Side-chain changes at a nanobody interface on a tetratricopeptide repeat protein

The target is the tetratricopeptide repeat protein 5 OB fold domain-containing protein from the goatgrass Aegilops tauschii subsp. strangulata; the sequence used may be only one domain of it. Tetratricopeptide repeats are paired helices that stack side by side and often serve as docking surfaces for other proteins.

Target sequence: PSPPQQIASPPRETMSREASGASVSSAPVPEPERQQGQGNQGEEAGWTPLEKVADKVEELYSLRDTFFPRDPSEKSASLRACADAALGVLDSLPPEQRKSPEERVIYEFLMGKILDVFPDYCKEAEEHLSKAVKLNPSLVDAWLCLGNCIWKKGNLASARNCFLLALSKVN

The site combines two kinds of surface. One is greasy, built from helix residues such as Ile106, Phe109, Leu144, Phe163 and Leu167, with Leu139 on a nearby loop. The other is acidic, with Glu51, Asp55, Glu58 and Asp141 on helices and Glu43 on a loop. The binder is a nanobody, a single antibody domain that reaches its target mainly through three loops, CDR1, CDR2 and CDR3. Its residues are numbered sequentially along the chain.

Starting binder: QVQLQESGGGLVQAGGSLRLSCAASGSNFSTNAMGWYRQAPGKQRELVAVIQGGLPVYADSVKGRFTISRDNAKNTVYLQMDSLRPEDTAVYYCNAQVIRRGVYNYWGQGTQVTVSS

A model of the two together, with the target as the first chain:
């Protein structure tokens, strides 16, 4: 059986080794709230819970790609802790906070991306990512994550189809 | 606001090489998909390469000849184009898809690549 060509390309993790000394400093608190409408009061903090999760996912994946301790279990523990923090924010969302179709897409995408950060296949990640692409088939990021997730369970044909679908999007 | 600025296009003979750069500002894109689209005259715009968190994916038409890479410290994505062919002639656009309060697509202005026989 022919190996997949796009995913089997030289692993890019070796290139991220040059950044191994770069520990992520804590990100500054986001601040820019601008102009409010009239008669409103919802100008508390400029960040929604989904935006906070998106930032935590950025930190999680940066940790995955830049933290290479001698003991691999130390990396796994750090990823778990960071992922659990992001999941905690998502678990605290009441369903009413995801009313718009766009917010539902983002919720499903972020949930799946957090769960997919680990090297082992996670069925729950696949389920969330599948919902995200069903709700928004134009979301290239979600197709790429889904393809990566499916790749981990060895279903190379389905993973390739996800990548081809990502490539077919004209945005 | 997010801005993308491309550079590196030009005229090159078949078999030659070019390296495109896309510098991003206004946000950190280290885990977001960033990629290169191209549009030849009379053709639909097509995605030729995309990279997400170190995972590159290529269209079949460029696989083995093009290499996409990302320098997170410079917030810059590169497209190394080797073994260029006349059919690679197109305007190349950088794209970043950002997911925060919504799904946003940002585009550069495009850079022309012309491959002559």
């Amino acid at each position: 059986p022919s190996p997949p060509q796009q995913i089997a390309s030289p692993p890019r993790e070796t290139m991220s080794r040059e950044a191994s000394g770069a520990s992520v400093s804590s990100a500054p608190v986001p601040e820019p709230e601008r102009q409010q409408g009239q008669g409103n009061q919802g100008e508390e903090a400029g960040w929604t819970p989904l935006e906070k999760v998106a930032d935590k996912v950025e930190e999680l994946y940066s940790l995955r790609d830049t933290f290479f301790p001698r003991d691999p279990s130390e990396k796994s523990a750090s990823l778990r802790a960071c992922a659990d923090a992001a999941l905690g924010v998502l678990d605290s969302l009441p369903p009413e906070q995801r009313k718009s179709p766009e917010e539902r897409v983002i919720y499903e995408f972020l949930m799946g991306k957090i769960l997919d950060v680990f090297p082992d296949y996670c069925k729950e990640a696949e389920e969330h990512l599948s919902k995200a692409v069903k709700l928004n088939p134009s979301l290239v990021d979600a197709w790429l994550c889904l393809g990566n997730c499916i790749w981990k369970k060895g279903n190379l044909a389905s993973a390739r189809n996800c990548f081809l679908l990502a490539l077919s999007k004209v945005n | 606001q997010v801005q993308l600025q491309e550079s590196g296009g030009g005229l090159v003979q078949a078999g030659g090489s070019l390296r495109l750069s896309c510098a991003a500002s206004g946000s950190n894109f280290s885990t977001n998909a960033m990629g290169w689209y191209r549009q030849a005259p009379g053709k639909q715009r097509e995605l030729v390469a995309v990279i997400q968190g170190g995972l590159p994916v290529y269209a079949d038409s460029v696989k083995g000849r093009f290499t996409i890479s990302r320098d997170n410290a410079k917030n810059t994505v590169y497209l190394q184009m080797d073994s260029l062919r006349p059919e690679d002639t197109a305007v190349y656009y950088c794209n970043a898809q950002v997911i925060r309060r919504g799904v946003y697509n940002y585009w550069g202005q495009g850079t022309q690549v012309t491959v002559s026989s």

Every structure and every binding effect described here was computed, not measured. Each variant was compared with the incumbent, the best design up to that point.

1. The variant G54S + L55I altered two neighbours in CDR2. According to the prediction, the pair made the binder far worse at holding the target, so the incumbent stayed. Leu55 had packed against the target's Phe163, while Gly54 made only slight contact with Arg12. The model found no reliable placement for the variant, so its new contacts cannot be read. Isoleucine is as greasy as leucine but differently shaped, which may have mattered; the pair does not show which change did the harm.

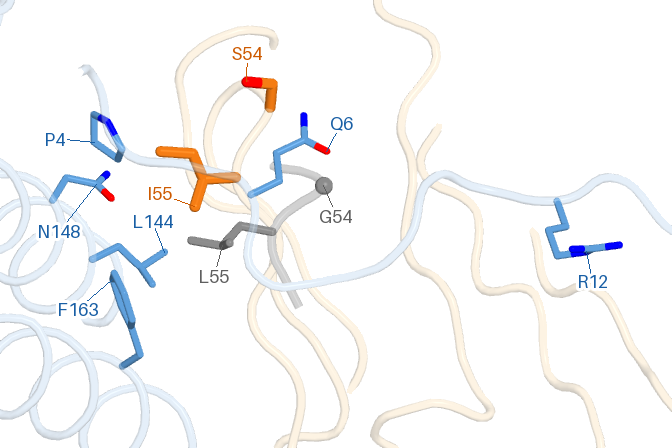
G54S + L55I, with the old side chains in gray, the new ones in orange and the target's residues, including Arg12, Leu144 and Phe163, in blue. The close-ups each come from a single predicted structure, whose polar contacts are dashed; the text follows the consensus of the predictions, so the two can differ.

2. The variant R101E swapped a positive side chain for a negative one in CDR3. Engineered into the incumbent, it was predicted to loosen binding greatly, and it was not kept. Arg101 had formed a salt bridge with the target's Glu51 and packed on Thr48 and Glu51. No trustworthy pose emerged for the variant. The likely reason is charge: glutamate cannot pair with Glu51 and would tend to repel it.

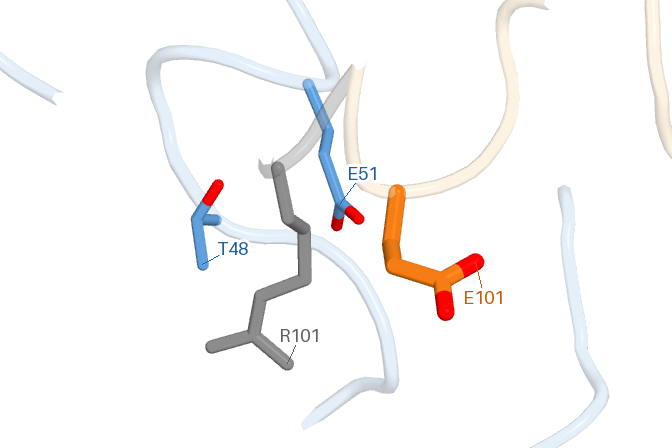
R101E, laid onto the earlier design's pose, with the target's Thr48 and Glu51.

3. The variant F29I replaced an aromatic side chain in CDR1 with a smaller aliphatic one. The predicted affinity change was a large loss, and the incumbent stood. Phe29 had only grazed the target's Glu58, and the variant's position on the target could not be modelled with confidence. So slight a contact does not explain so large an effect.

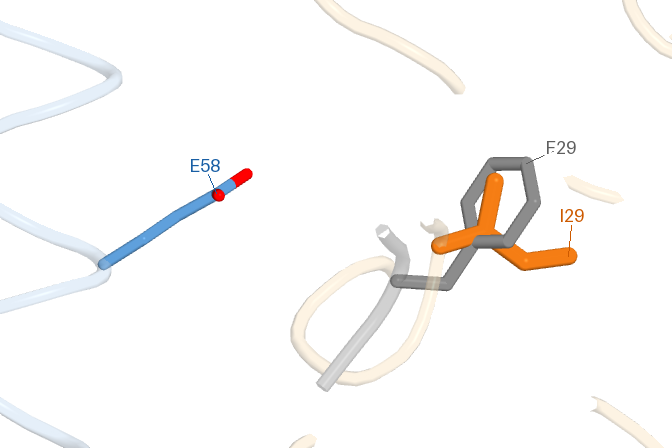
F29I beside the target's Glu58.

4. The variant Q52L + V103I changed one residue in CDR2 and one in CDR3. On this prediction, the pair would make binding weaker, and it was set aside. Gln52 had hydrogen-bonded to both the backbone and the side chain of the target's Asp141 while packing on Leu144; Leu52 kept only packing, on those same two residues. Ile103 retained Val103's backbone hydrogen bond to Glu102 and its packing on Leu139, and added contacts with Glu102, Val105 and Ile106. The binder also shifted, so that Ser30 and Thr31 lost hydrogen bonds to Glu58 while Arg100 gained a salt bridge with it. Losing the polar group at 52 is a plausible cause, though the two changes were not separated.

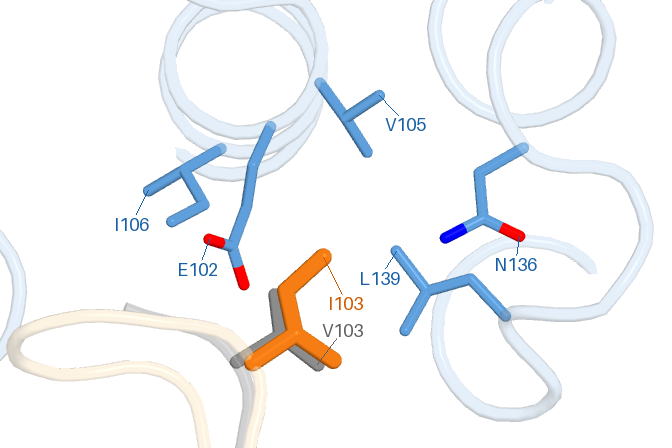
V103I, with the old binder laid onto the new pose, near the target's Glu102, Ile106 and Leu139.

5. The variant P56T changed a single CDR2 residue. In this model, it appeared to leave the binder better at binding the target, and it became the new incumbent. Pro56 had made no steady contact; Thr56 formed a backbone-to-backbone hydrogen bond with the target's Met15. The pose moved, bringing Leu55 onto Leu144 and the binder's Tyr104 onto Pro32, at the cost of the hydrogen bonds from Ser30 and Thr31 to Glu58. Because the new bond at 56 runs through the backbone, it says little about threonine's side chain.

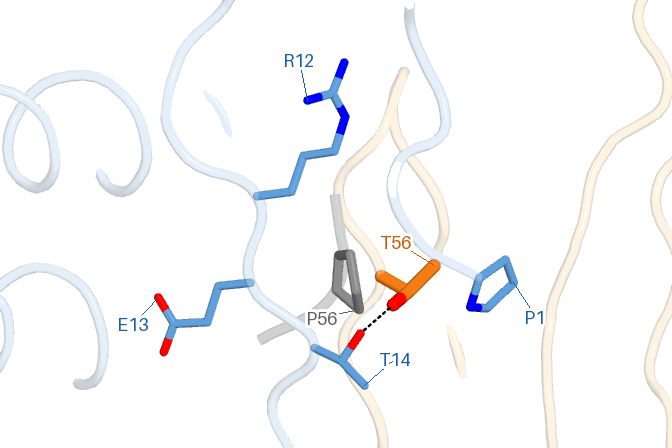
P56T, with the target's Pro1, Arg12, Glu13 and Thr14.

6. The variant R101E returned, now on the design carrying Thr56. According to the prediction, it made the binder far worse at holding the target, and Arg101 was retained. In this incumbent Arg101 had only light contact with the target's Arg34, Trp47, Glu51 and Ile106, with no salt bridge. The variant again lacked a dependable pose. A negative charge near Glu51 remains a reasonable suspect, but the contacts do not demonstrate it.

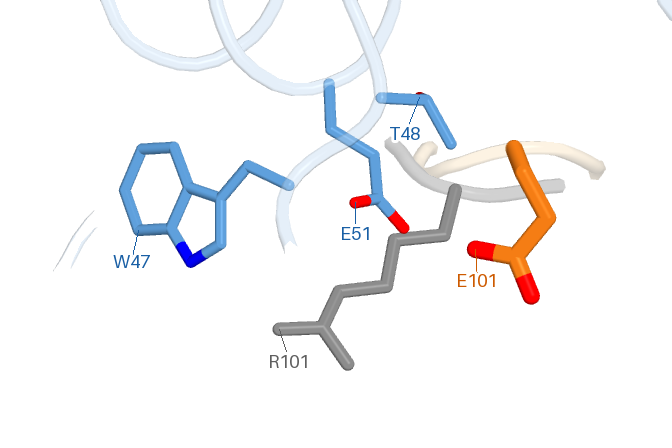
R101E in the Thr56 design, with the target's Trp47, Thr48 and Glu51.

7. The variant Q52R + G54S placed a longer, charged side chain at 52 and a small polar one at 54, both in CDR2. Engineered into the incumbent, the pair was predicted to loosen binding greatly, and neither change was carried forward. Gln52's hydrogen bonds to Asp141 and its packing on Leu144 gave way to a salt bridge and packing on Asp141, with Arg52 also close to the target's Lys113. Ser54 only brushed Arg12. Thr31 gained packing on Ser62, while the binder's Tyr104 and Tyr106 both lost Pro32. Repulsion between Arg52 and Lys113 may have offset the new salt bridge.

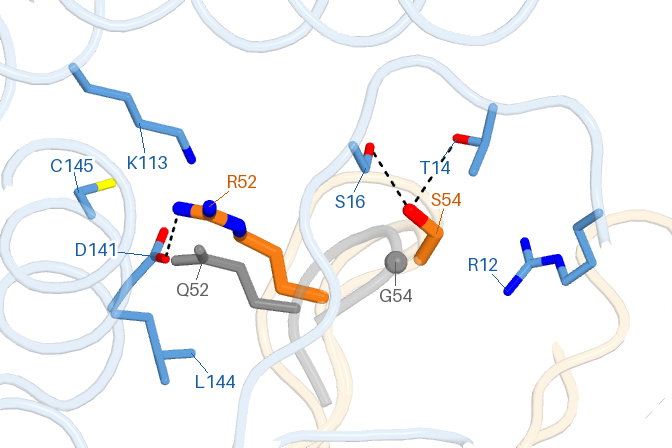
Q52R + G54S, with the target's Arg12, Lys113, Asp141 and Leu144.

8. The variant I99F put an aromatic ring in CDR3 where a branched aliphatic side chain had been. The predicted affinity change was a loss, and Ile99 stayed. Ile99 had packed on the target's Ile106, Phe109, Leu139 and Asp141; Phe99 kept all but Ile106. After a shift in pose, Gln97 no longer packed on Leu139, nor Tyr104 on Pro32. The larger ring may simply fit this pocket less well.

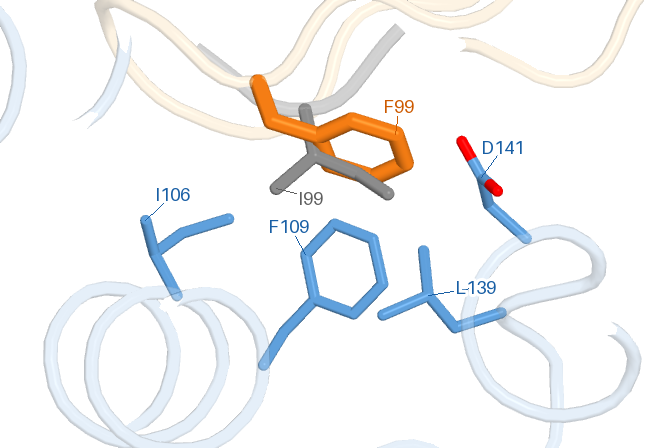
I99F, with the target's Ile106, Phe109, Leu139 and Asp141.

9. The variant A59L enlarged a greasy side chain at the end of CDR2. On this prediction, it would make binding stronger, and it was adopted. Ala59 had lightly touched the target's Ala19 and Leu167, and Leu59 touched only Leu167, again lightly. The pose shifted, but the listed contacts do not account for the gain.

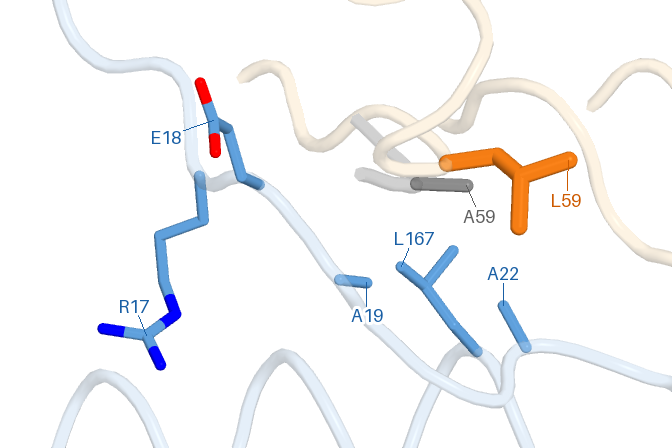
A59L, with the target's Arg17, Ala19, Ala22 and Leu167.

10. The variant R101E was tried on the design carrying Thr56 and Leu59. In this model, it appeared to leave the binder far worse at binding the target, and the incumbent was unchanged. Here Arg101 had hydrogen-bonded to the backbone of the target's Gly42. Glu101 instead packed against Glu51, and Gln97 lost its packing on Val140 as the pose moved. Two negative charges side by side offer a plausible reason.

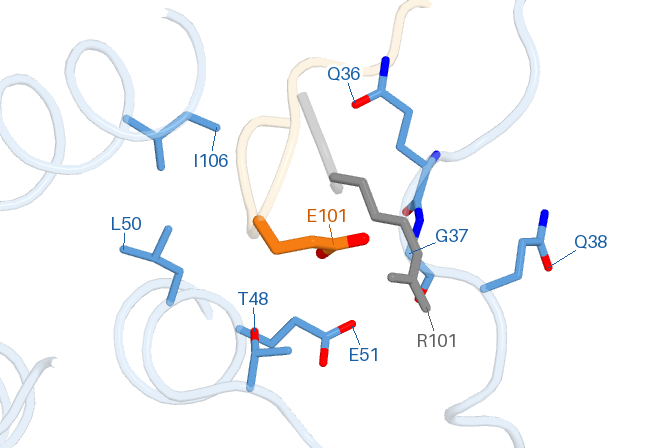
R101E in the Thr56 and Leu59 design, with the target's Thr48, Leu50, Glu51 and Ile106.

11. The variant T56Q + L59E altered both of the CDR2 positions adopted earlier. According to the prediction, the pair made the binder far worse at holding the target, so Thr56 and Leu59 remained. Thr56 had lightly touched the target's Ser16 and Arg17, whereas Gln56 had no steady contact. Glu59 still grazed Leu167, as Leu59 had. A charged group beside a greasy leucine is a poor match, which may have contributed, but the pair leaves the blame undivided.

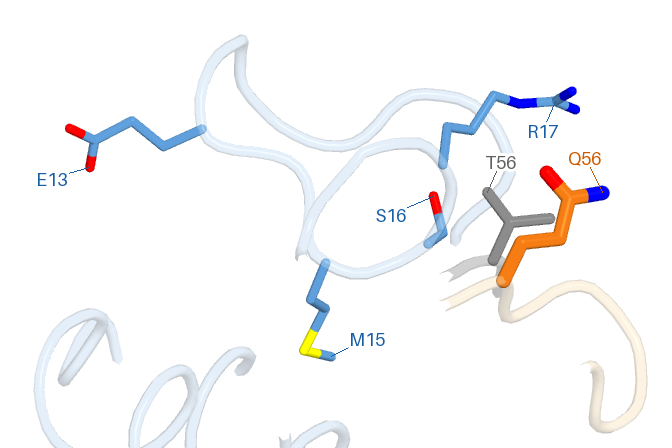
T56Q, with the target's Glu13, Met15, Ser16 and Arg17.

12. The variant G54S tested this CDR2 change alone. Engineered into the incumbent, it was predicted to preserve binding at about the same level, and Gly54 was kept. Gly54 had slight contact with the target's Arg12; Ser54 formed a hydrogen bond to Ser9, and the pose shifted. The extra polar contact evidently brought no clear predicted benefit.

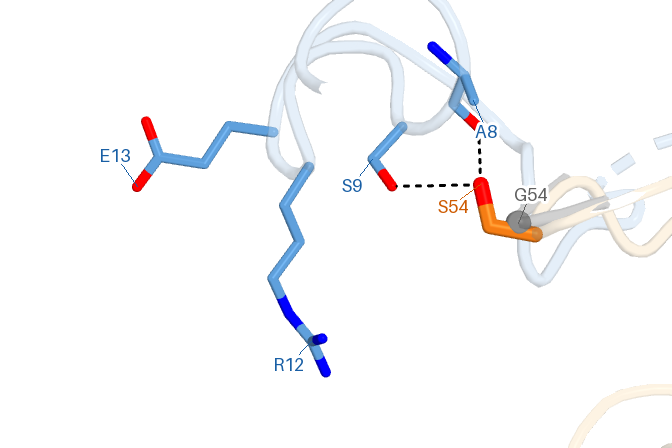
G54S, with the target's Ala8, Ser9, Arg12 and Glu13.

13. The variant A33V + G102K enlarged a greasy residue in CDR1 and added a positive side chain in CDR3. The predicted affinity change was a gain, and both changes entered the incumbent. Val33 packed on the target's Asp141 just as Ala33 had. Lys102 touched Ile106 lightly, whereas Gly102 had also brushed the target's Glu102. With a shift in pose, Leu47 gained packing on Val170, Ile99 gained packing on Asp141, and Gln97 exchanged a hydrogen bond to the backbone of Ser138 for one to that of Asp141. Thr31 lost its packing on Tyr61 and its backbone hydrogen bond to Lys113. The credit cannot be divided between the two changes.

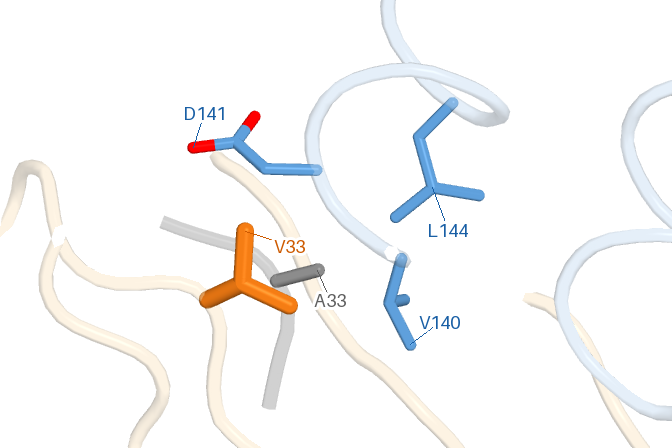
A33V, with the target's Val140, Asp141 and Leu144.

14. The variant R101E was placed on the design that now also held Val33 and Lys102. On this prediction, it would make binding no different, and Arg101 was kept. Arg101 had formed a salt bridge with the target's Glu43 and packed on Glu51. Glu101 packed on Leu50 and Glu51, close to the latter's like charge, and Ile99 lost its packing on Ile106. These contacts would suggest a loss, so they do not explain the parity.

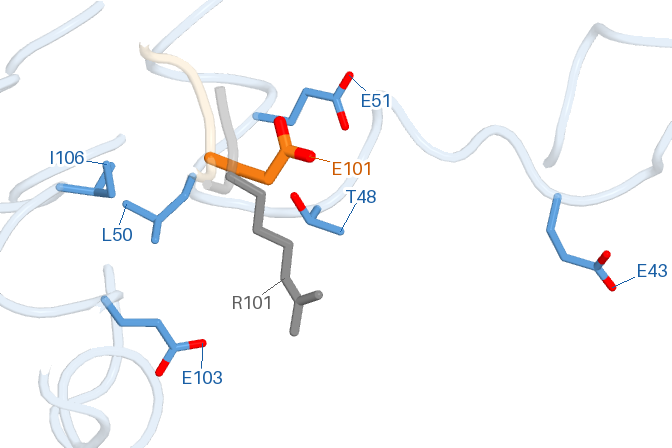
R101E in the Val33 and Lys102 design, with the target's Glu43, Leu50 and Glu51.

15. The variant Q52I + L55I put isoleucine at two CDR2 positions. In this model, it appeared to leave the binder far worse at binding the target, and neither change was accepted. Gln52 had hydrogen-bonded to the backbone and side chain of Asp141 and to Asn148, and packed on Leu144; Leu55 had packed on Leu144 and Phe163. The variant gave no pose firm enough to interpret. Isoleucine's side chain cannot hydrogen-bond, a likely handicap at 52, but the effect of 55 was not isolated.

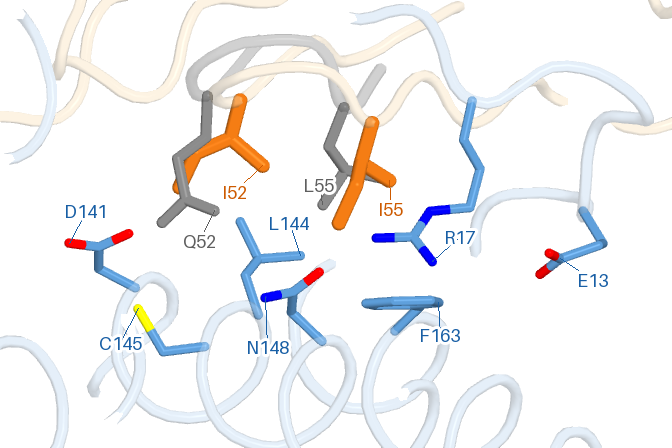
Q52I + L55I, with the target's Asp141, Leu144, Asn148 and Phe163.

The best design overall was therefore the incumbent from the thirteenth variant, which carries A33V, P56T, A59L and G102K. It was predicted to bind far better than the starting binder.

Final binder: QVQLQESGGGLVQAGGSLRLSCAASGSNFSTNVMGWYRQAPGKQRELVAVIQGGLTVYLDSVKGRFTISRDNAKNTVYLQMDSLRPEDTAVYYCNAQVIRRKVYNYWGQGTQVTVSS

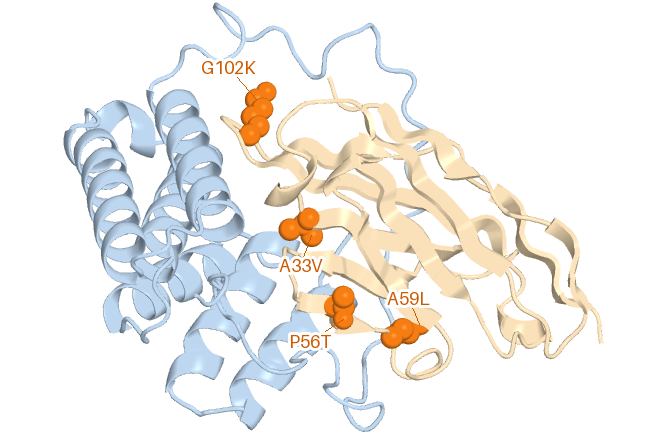
The whole final complex, with the target in pale blue, the binder in pale orange and the side chains that differ from the start as orange spheres.

What this target wants, as far as the predictions favor anything, is a binder that fills the greasy surface and answers the acidic one. In the final model, Val50, Leu55 and Val57 in CDR2, with Leu47 beside them, cover the target's Leu144, Phe163, Leu167 and Val170. Ile99 and Val103 in CDR3 meet the patch around Leu139. Ile99 has the clearest support, since phenylalanine there was predicted to be worse on its own. Isoleucine at 55 fared badly both times, but always with a partner change, so leucine is only the safer choice.

Position 52 appears to need a neutral side chain that can hydrogen-bond to Asp141. Leucine, arginine and isoleucine all accompanied predicted losses, though never alone. Gln97, never varied, also bonds to the backbone there, at Val140 and Asp141. In CDR1, Phe29 is best left alone, even though its contacts do not show why.

Positive side chains suit the acidic patch. Arg100, also never varied, pairs with Asp55 and Glu58, and Arg101 with Glu43. Glutamate at 101 was predicted to be much worse in three designs and equal in the last, so it is a risk without evident reward. Threonine at 56 and leucine at 59 were each favored alone; replacing them together with glutamine and glutamate was not. Position 54 tolerated serine when tested alone, while valine at 33 and lysine at 102 are supported only as a pair. The main things to avoid are negative charge near Glu51 and the loss of hydrogen-bonding ability at position 52.